A three-helix minibinder on the organic hydroperoxide resistance regulator

Our target today is the organic hydroperoxide resistance transcriptional regulator from Pseudomonadota, a member of the MarR family of DNA-binding proteins. The site we care about poses a mixed chemical problem. Its floor is greasy, built from prolines, leucines, valines and an alanine, with an exposed tyrosine and phenylalanine to one side. Around that floor sit polar and positively charged groups: glutamines, a threonine, a lysine and an arginine. A binder has to bury oil without leaving the charged and polar groups unanswered.

The target chain reads: MKIENPLALDNQLCFSLYATSLAITQVYKPLLQPLGLTFPQYLVMMILWKEDGVSLINVARQLGQQPGALTPVIKRMAEQGLLTRNRSADDERQLQIYLTEEGKQIREKALNVYACVVDQCGMTPTEIHRLKCELDALRERLLKA

The binder is an 85-residue minibinder of three helices, and it starts as: SNWVAKKFVEFFKAFADFRFAADDVDDDELDEEDKRLIEEANRLAREALKMLLSLTEENAEEYARRFEEMERKIEELIREFVERH

Predicted complex (target, then binder):
Amino acid sequence: MKIENPLALDNQLCFSLYATSLAITQVYKPLLQPLGLTFPQYLVMMILWKEDGVSLINVARQLGQQPGALTPVIKRMAEQGLLTRNRSADDERQLQIYLTEEGKQIREKALNVYACVVDQCGMTPTEIHRLKCELDALRERLLKA
Amino acid sequence: SNWVAKKFVEFFKAFADFRFAADDVDDDELDEEDKRLIEEANRLAREALKMLLSLTEENAEEYARRFEEMERKIEELIREFVERH
């Protein structure tokens, strides 16, 4: 007798996820402009600040992007002087990505971006972590289904 | 059922790839053709979300096929956008 519509609930969640992703990108945009970074470039930089010398395929995998979508972003970052691309000694077709000194120095200014975004979200670090874990779990369930 | 949900997720992943490429071009560097490609991708995303909201067991197989077609359209938009930039 009771009617539960899981498709209706899932539909509401999908709208929320879509709208939230657009909103958070717009929050980042004005904060990243003074650093000379687009949002895609910022994501790449966060990976490289942790560990550079990684392959383009590895970066794409970490971001959940196809390598073809990442390639033009990496090219523009290299043209801007943020990183360099060197062929691997073991595989000439595989590029390794390294930060320049300019790319390394931007990291300190990026800490202010993170703090501002966290502040605008109005969430504690614990709340952010829990949300991320739940979103990651949902994505995994949808892909296995 | 689960098949249509999988196809929706695959479509939306392709759309995310498009947004990743498009977001790397400053707004003042987008010409009218770039804006047309972005609007078409956004239209497909809105359509996919509306379809998901109206999903039933009776239309699930048709919607899965339509999500696959929409994914192929996004892949073409990605190629066109990347080629221009």

Everything said here about structure and binding is computed; none of it has been measured.

In the starting model, helix 1 does most of the work. The binder's Phe20 packs against the target's Pro40, Leu63, Ala69, Leu70 and Val73. Beside it, the binder's Asp24 hydrogen-bonds to target Thr38 and Gln41 and forms a salt bridge with target Arg76. Binder residues Phe12 and Phe15 pack on target Tyr18, and Leu49 on helix 2 joins them there. Each round makes one or more swaps in the current lead, and you may want to guess each result before I give it.

The first round makes three swaps: lysine 6 to alanine, aspartate 24 to glutamate and leucine 53 to isoleucine. Together they are predicted to weaken binding, so the starting design stays the lead. Lys6 had no steady contact and Leu53 only grazed target Asn11 and Gln12, while Asp24 held Thr38, Gln41 and Arg76. Glutamate keeps the charge but is longer, which may suit that spot less well. The model settles on no reliable placement for the new side chains, so the blame can't be divided.

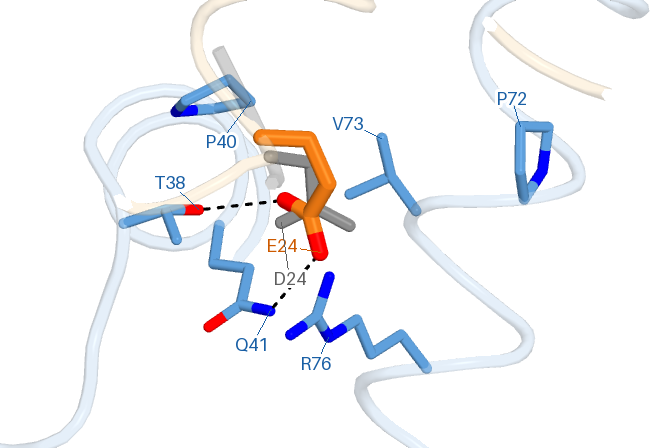
Aspartate 24 to glutamate, with the old side chain in gray, the new one in orange and target residues including Thr38, Gln41 and Arg76 in blue. Throughout, dashed lines are the polar contacts of just the one model drawn; the text goes by what most predictions agree on, which may be fewer bonds.

Next, aspartate 24 to serine comes with leucine 52 to phenylalanine on helix 2. Predicted binding is reduced, and the lead is unchanged. Serine is small and uncharged, so it cannot form the salt bridge Asp24 made with target Arg76. Leu52 had packed on target Asn11, and its backbone hydrogen-bonded there too. The new contacts can't be read with confidence, and the two swaps can't be separated.

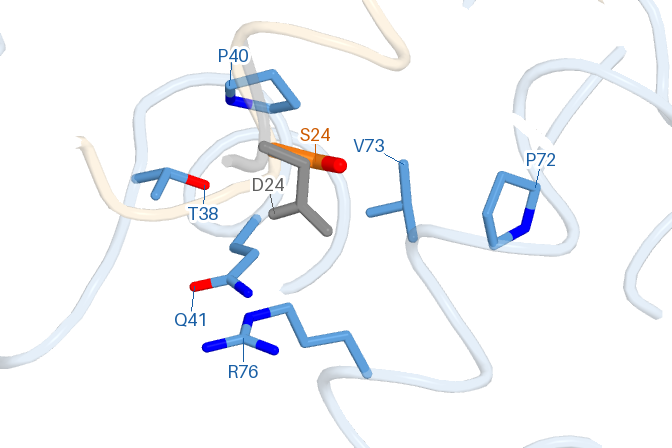
Aspartate 24 to serine, drawn with target residues including Thr38, Pro40, Gln41 and Arg76.

Now a single swap in the loop after helix 1: aspartate 26 to proline. Predicted binding is essentially unchanged, and the lead stays put. Asp26 only grazed target Thr38, and proline makes no steady contact, so there was little to lose here. Nearby, the binder's Asp17 gives up its hydrogen bond to the backbone of target Gln66 and its packing on Ala69, with no clear cost in the prediction.

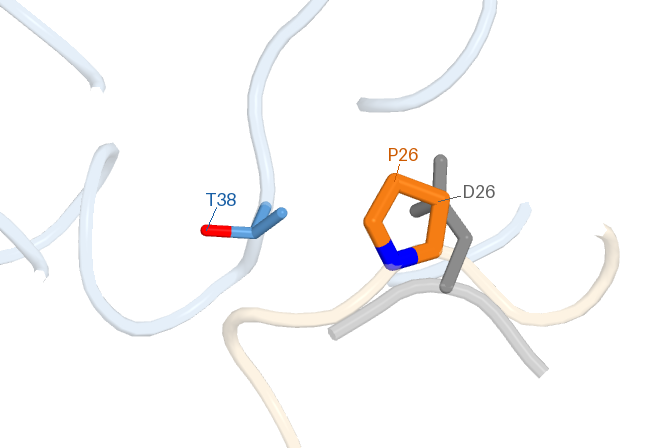
Aspartate 26 to proline, drawn with target Thr38.

The following round swaps phenylalanine 20 to valine, aspartate 24 to leucine and valine 25 to glutamine. The set is predicted to weaken binding severely, and it is not carried forward. Phe20 filled the greasy floor between Pro40 and Val73, and valine is much smaller. Leucine at 24 has no charge to offer target Arg76. Either loss could matter, but the new pose is unreliable and nothing here isolates one swap. Val25 had merely brushed Arg76.

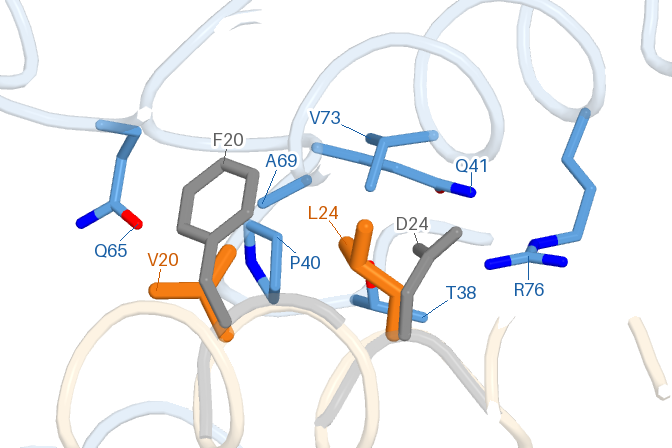
Phenylalanine 20 to valine and aspartate 24 to leucine, laid onto the earlier design's pose, with target residues including Pro40, Ala69, Val73 and Arg76.

Lysine 13 to arginine is next, on helix 1. Predicted binding is about the same, so the lead stands. The lysine had no steady partner, and the arginine makes only a light touch on target Gln66. The charge is the same, so a small effect is unsurprising. Elsewhere, the binder's Arg19 picks up a hydrogen bond to target Thr25 while Asp17 loses the one to Gln66's backbone.

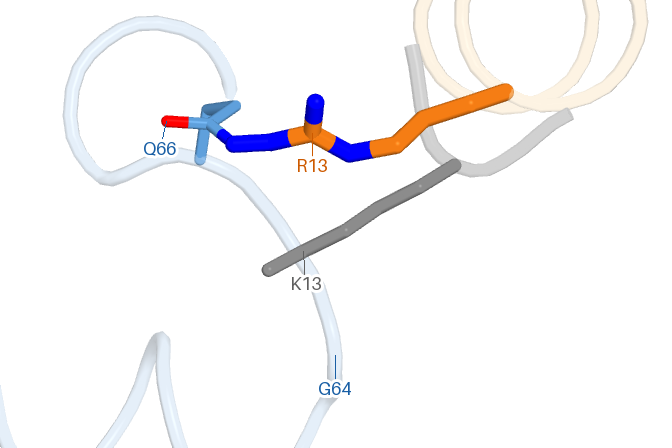
Lysine 13 to arginine, drawn with target Gly64 and Gln66.

On helix 2, leucine 53 goes to alanine, alone. This swap is predicted to strengthen binding, and it becomes the current lead. The leucine had only skimmed target Asn11 and Gln12, and the alanine skims Asn11 alone. The contacts don't explain the gain. They do suggest that the larger side chain was not earning much at this spot.

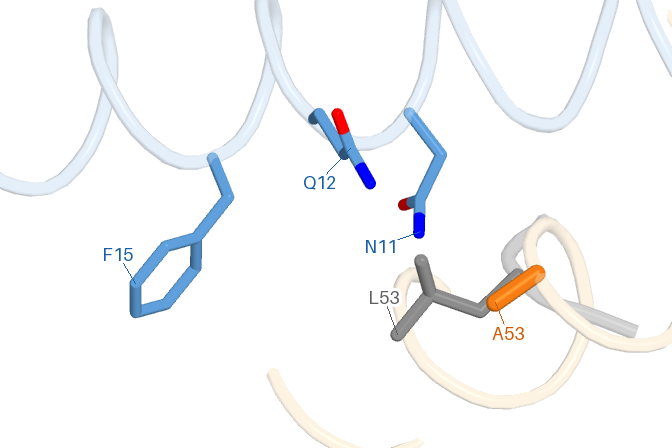
Leucine 53 to alanine, drawn with target Asn11, Gln12 and Phe15.

With Ala53 in place, arginine 19 goes to glutamate and aspartate 24 to glutamate. Predicted binding is sharply reduced, and both are dropped. Arg19 had lightly touched target Leu22, while Asp24 made its usual polar contacts with Thr38, Gln41 and Arg76. One swap reverses a charge and the other lengthens an acid. No dependable pose remains to tell us which hurts more.

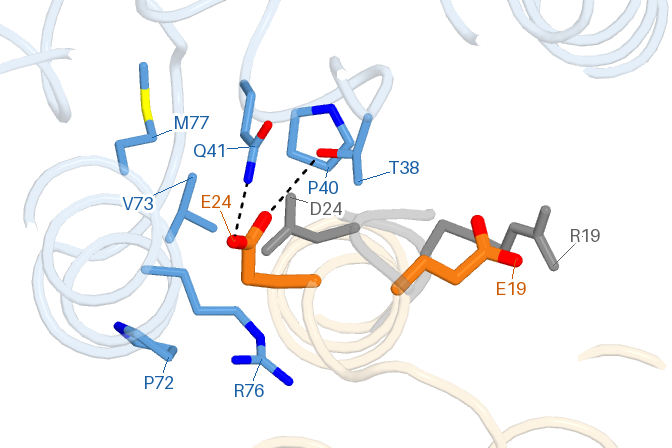
Arginine 19 to glutamate and aspartate 24 to glutamate, drawn with target residues including Thr38, Pro40, Gln41 and Arg76.

Phenylalanine 15 to glutamate and arginine 19 to aspartate come as a pair. They are predicted to weaken binding, and the lead holds. Phe15 had packed on target Tyr18; the glutamate just grazes it, likely because a charged chain is a poor match for an aromatic ring. Asp19 makes light contact with Tyr18 and Leu22. The binder's Asp23 gains a salt bridge with target Lys29, but that does not rescue the pair.

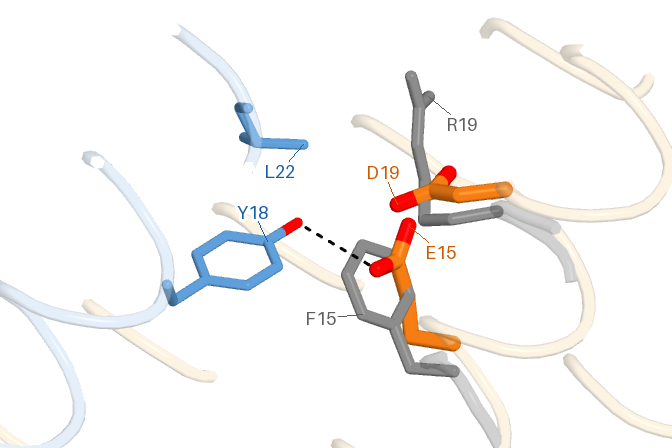
Phenylalanine 15 to glutamate and arginine 19 to aspartate, drawn with target Tyr18 and Leu22.

In the loop, aspartate 27 goes to glutamate, and on helix 3, glutamate 57 goes to alanine. Predicted binding is roughly unchanged, and neither is kept. Asp27 had a salt bridge with target Lys29, which the longer glutamate does not hold. Residue 57 touches nothing steadily before or after. The lost salt bridge may therefore be worth little in this model, though the second swap could be masking a small cost.

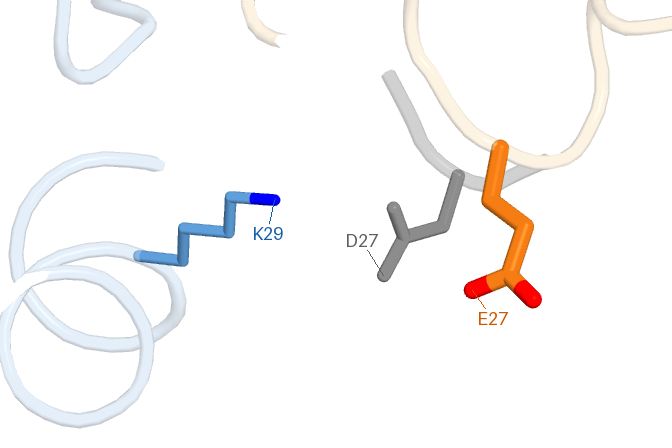
Aspartate 27 to glutamate, drawn with target Lys29.

Back on helix 1, three swaps arrive together: phenylalanine 12 to tryptophan, aspartate 17 to asparagine and aspartate 24 to glutamine. The trio is predicted to weaken binding greatly, and the lead is kept. Before, Phe12 packed on target Tyr18, Asp17 hydrogen-bonded to the backbone of Gln66, and Asp24 paired with Arg76. Two negative charges are gone, including the one facing that arginine, which may contribute. The new contacts are too uncertain to assign a cause.

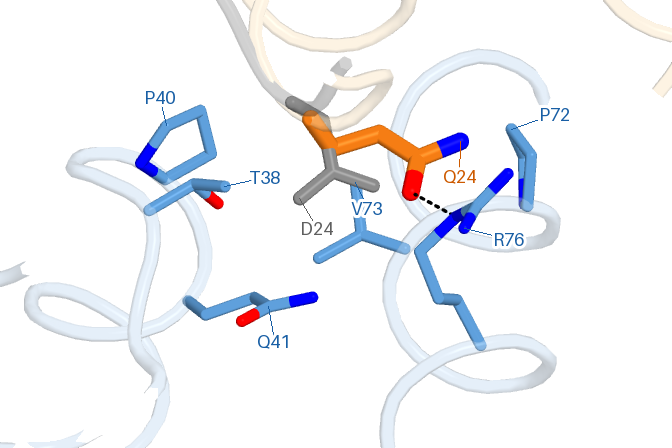
Aspartate 24 to glutamine, drawn with target residues including Thr38, Pro40, Gln41 and Arg76.

One step earlier on the same helix, aspartate 23 goes to leucine. Predicted binding is about level with the lead, which remains in place. Asp23 packed on target Pro40, and the leucine still does, while also reaching Thr25. A greasy side chain can plausibly stand in at this position because the aspartate's main contact was packing, not a charge pair.

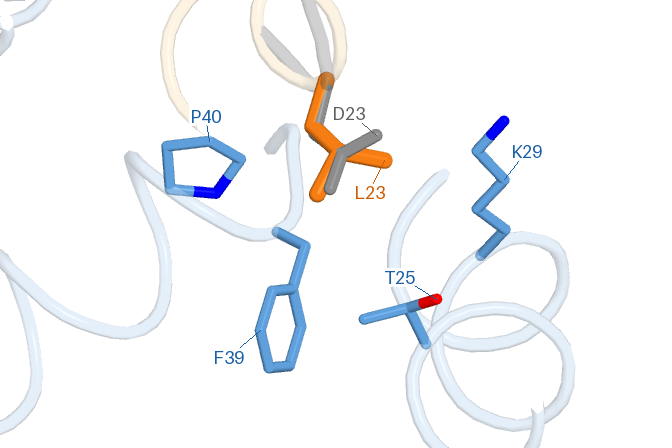
Aspartate 23 to leucine, drawn with target Thr25, Lys29, Phe39 and Pro40.

The same position is tried again, this time aspartate 23 to proline. Predicted binding falls dramatically, and the swap is discarded. Proline is a poor fit within a helix, so it may disturb the stretch that carries Phe20 and Asp24. The model gives no trustworthy placement to check that against. The loop at 26 took a proline without such a penalty.

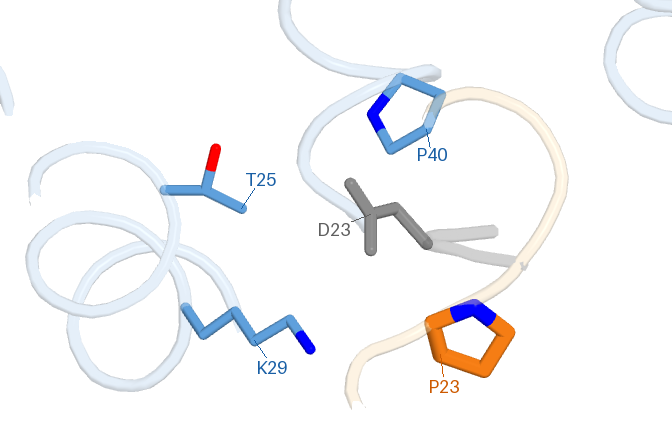
Aspartate 23 to proline, laid onto the earlier design's pose, with target Thr25, Lys29 and Pro40.

Now leucine 55 to valine, in the loop between helices 2 and 3, with glutamate 57 to leucine on helix 3. Predicted binding is little changed, and the lead is not replaced. Leu55 had packed on target Leu7; the smaller valine only brushes Ile3 and Asn5. Leu57, for its part, now packs on Ile3. One greasy contact may be making up for another.

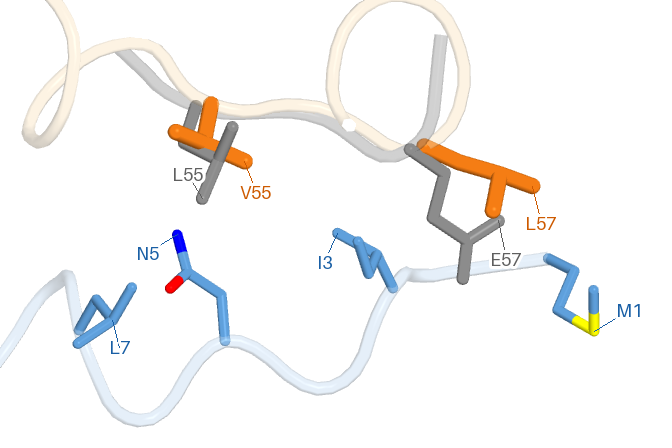
Leucine 55 to valine and glutamate 57 to leucine, drawn with target Met1, Ile3, Asn5 and Leu7.

Leucine 49 to serine is a lone swap on helix 2. It is predicted to weaken binding, and the lead is retained. In the lead, Leu49 packs on the target's Phe15, and serine makes no steady contact at all. A small polar side chain is a weak replacement for a greasy one beside an aromatic ring.

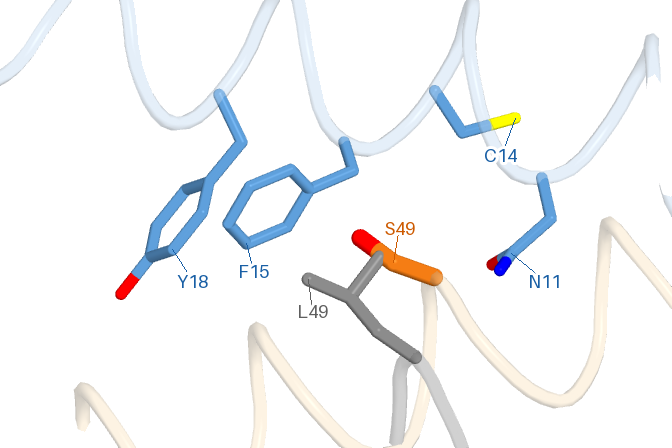
Leucine 49 to serine, drawn with target Asn11, Cys14, Phe15 and Tyr18.

The next pair is lysine 13 to glutamine on helix 1 and isoleucine 78 to phenylalanine on helix 3. Predicted binding is improved, and both are carried forward into a new lead. Neither original residue had a steady contact. Gln13 now hydrogen-bonds to the backbone of target Gly64, and Phe78 packs on Ala69, while Leu52 loses its packing on Asn11. The new contacts fit the gain, but we can't say how it is shared.

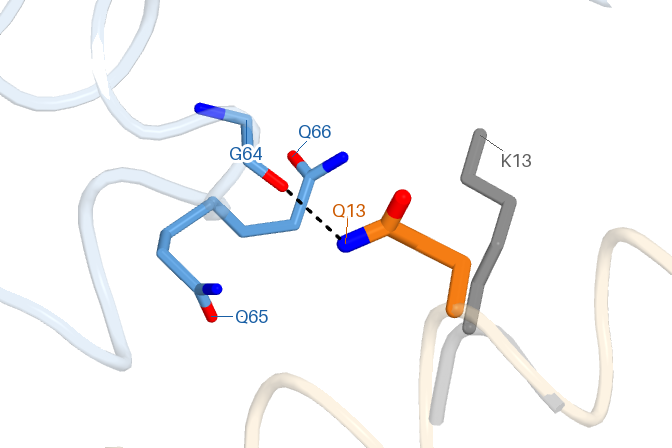
Lysine 13 to glutamine, drawn with target Gly64, Gln65 and Gln66.

On that lead, lysine 6 goes to arginine, alanine 16 to serine and alanine 21 to valine, all on helix 1. Together they are predicted to strengthen binding by a large margin, and all three are kept. Ser16 hydrogen-bonds to target Gln65, where alanine only grazed it, and the larger Val21 packs on Ala69. Arg19, itself unswapped, gains hydrogen bonds to Ser21 and packing on Leu22. Arg6 still touches nothing steadily, and Ala53 loses its packing on Asn11. The credit belongs to the set.

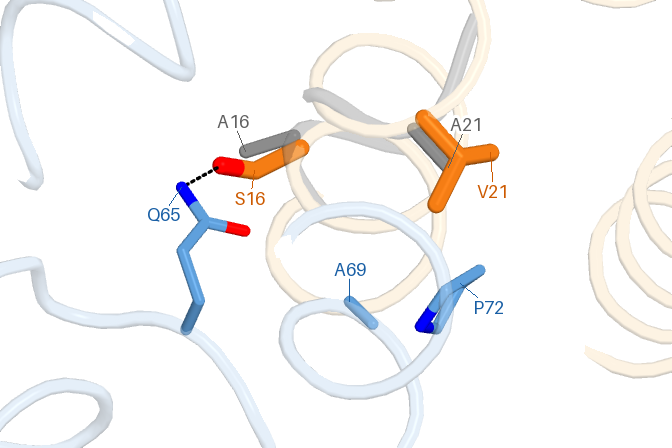
Alanine 16 to serine and alanine 21 to valine, drawn with target Gln65, Ala69 and Pro72.

That lead is the best design overall, predicted to bind far more strongly than the start. It carries six swaps: arginine 6, glutamine 13, serine 16, valine 21, alanine 53 and phenylalanine 78.

Its sequence is: SNWVARKFVEFFQAFSDFRFVADDVDDDELDEEDKRLIEEANRLAREALKMLASLTEENAEEYARRFEEMERKIEELFREFVERH

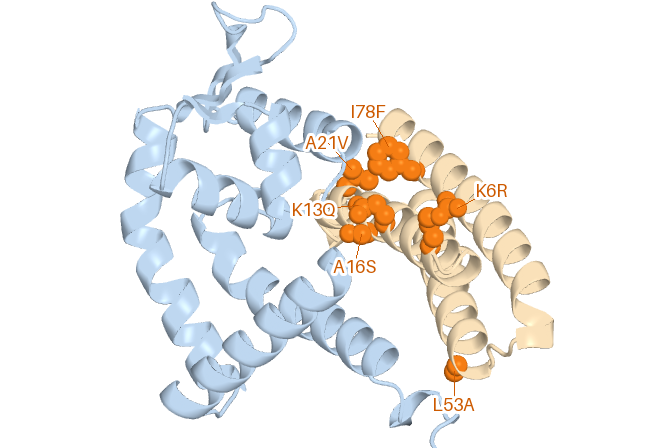
The whole final complex, with the target in pale blue, the binder in pale orange and the side chains that differ from the start as orange spheres.

So what does this target want from a binder? The predictions favor a first helix that carries most of the interface. At 20, they favor a large aromatic for the greasy floor around Pro40, Leu63, Leu70 and Val73, though its only replacement, valine, came with other swaps. At 24, they favor aspartate facing Thr38, Gln41 and Arg76. Glutamate, serine, leucine and glutamine all appeared in losing sets, but never alone, so that lesson is strong in pattern and unproven in isolation.

Near target Phe15 and Tyr18, the predictions favor greasy side chains. Leucine at 49 has the clearest support, since serine there lost on its own. Phenylalanine at 12 and 15 fits the same picture, with evidence only from combined swaps. Along the edge by Gly64, Gln65 and Ala69, small polar residues at 13 and 16 and greasy ones at 21 and 78 look favorable, again as sets. At 53, alanine is favored over leucine, for reasons the contacts don't show.

As for what to avoid, the predictions speak against proline at 23, inside the helix, although leucine is tolerated there. They also give reason for caution about acidic residues at 19, which lost in both pairs that included one, while the arginine makes several contacts in the final model. The loop positions 26 and 27 look more forgiving. A sensible next design would keep the greasy core and Asp24, and test the combined swaps one at a time.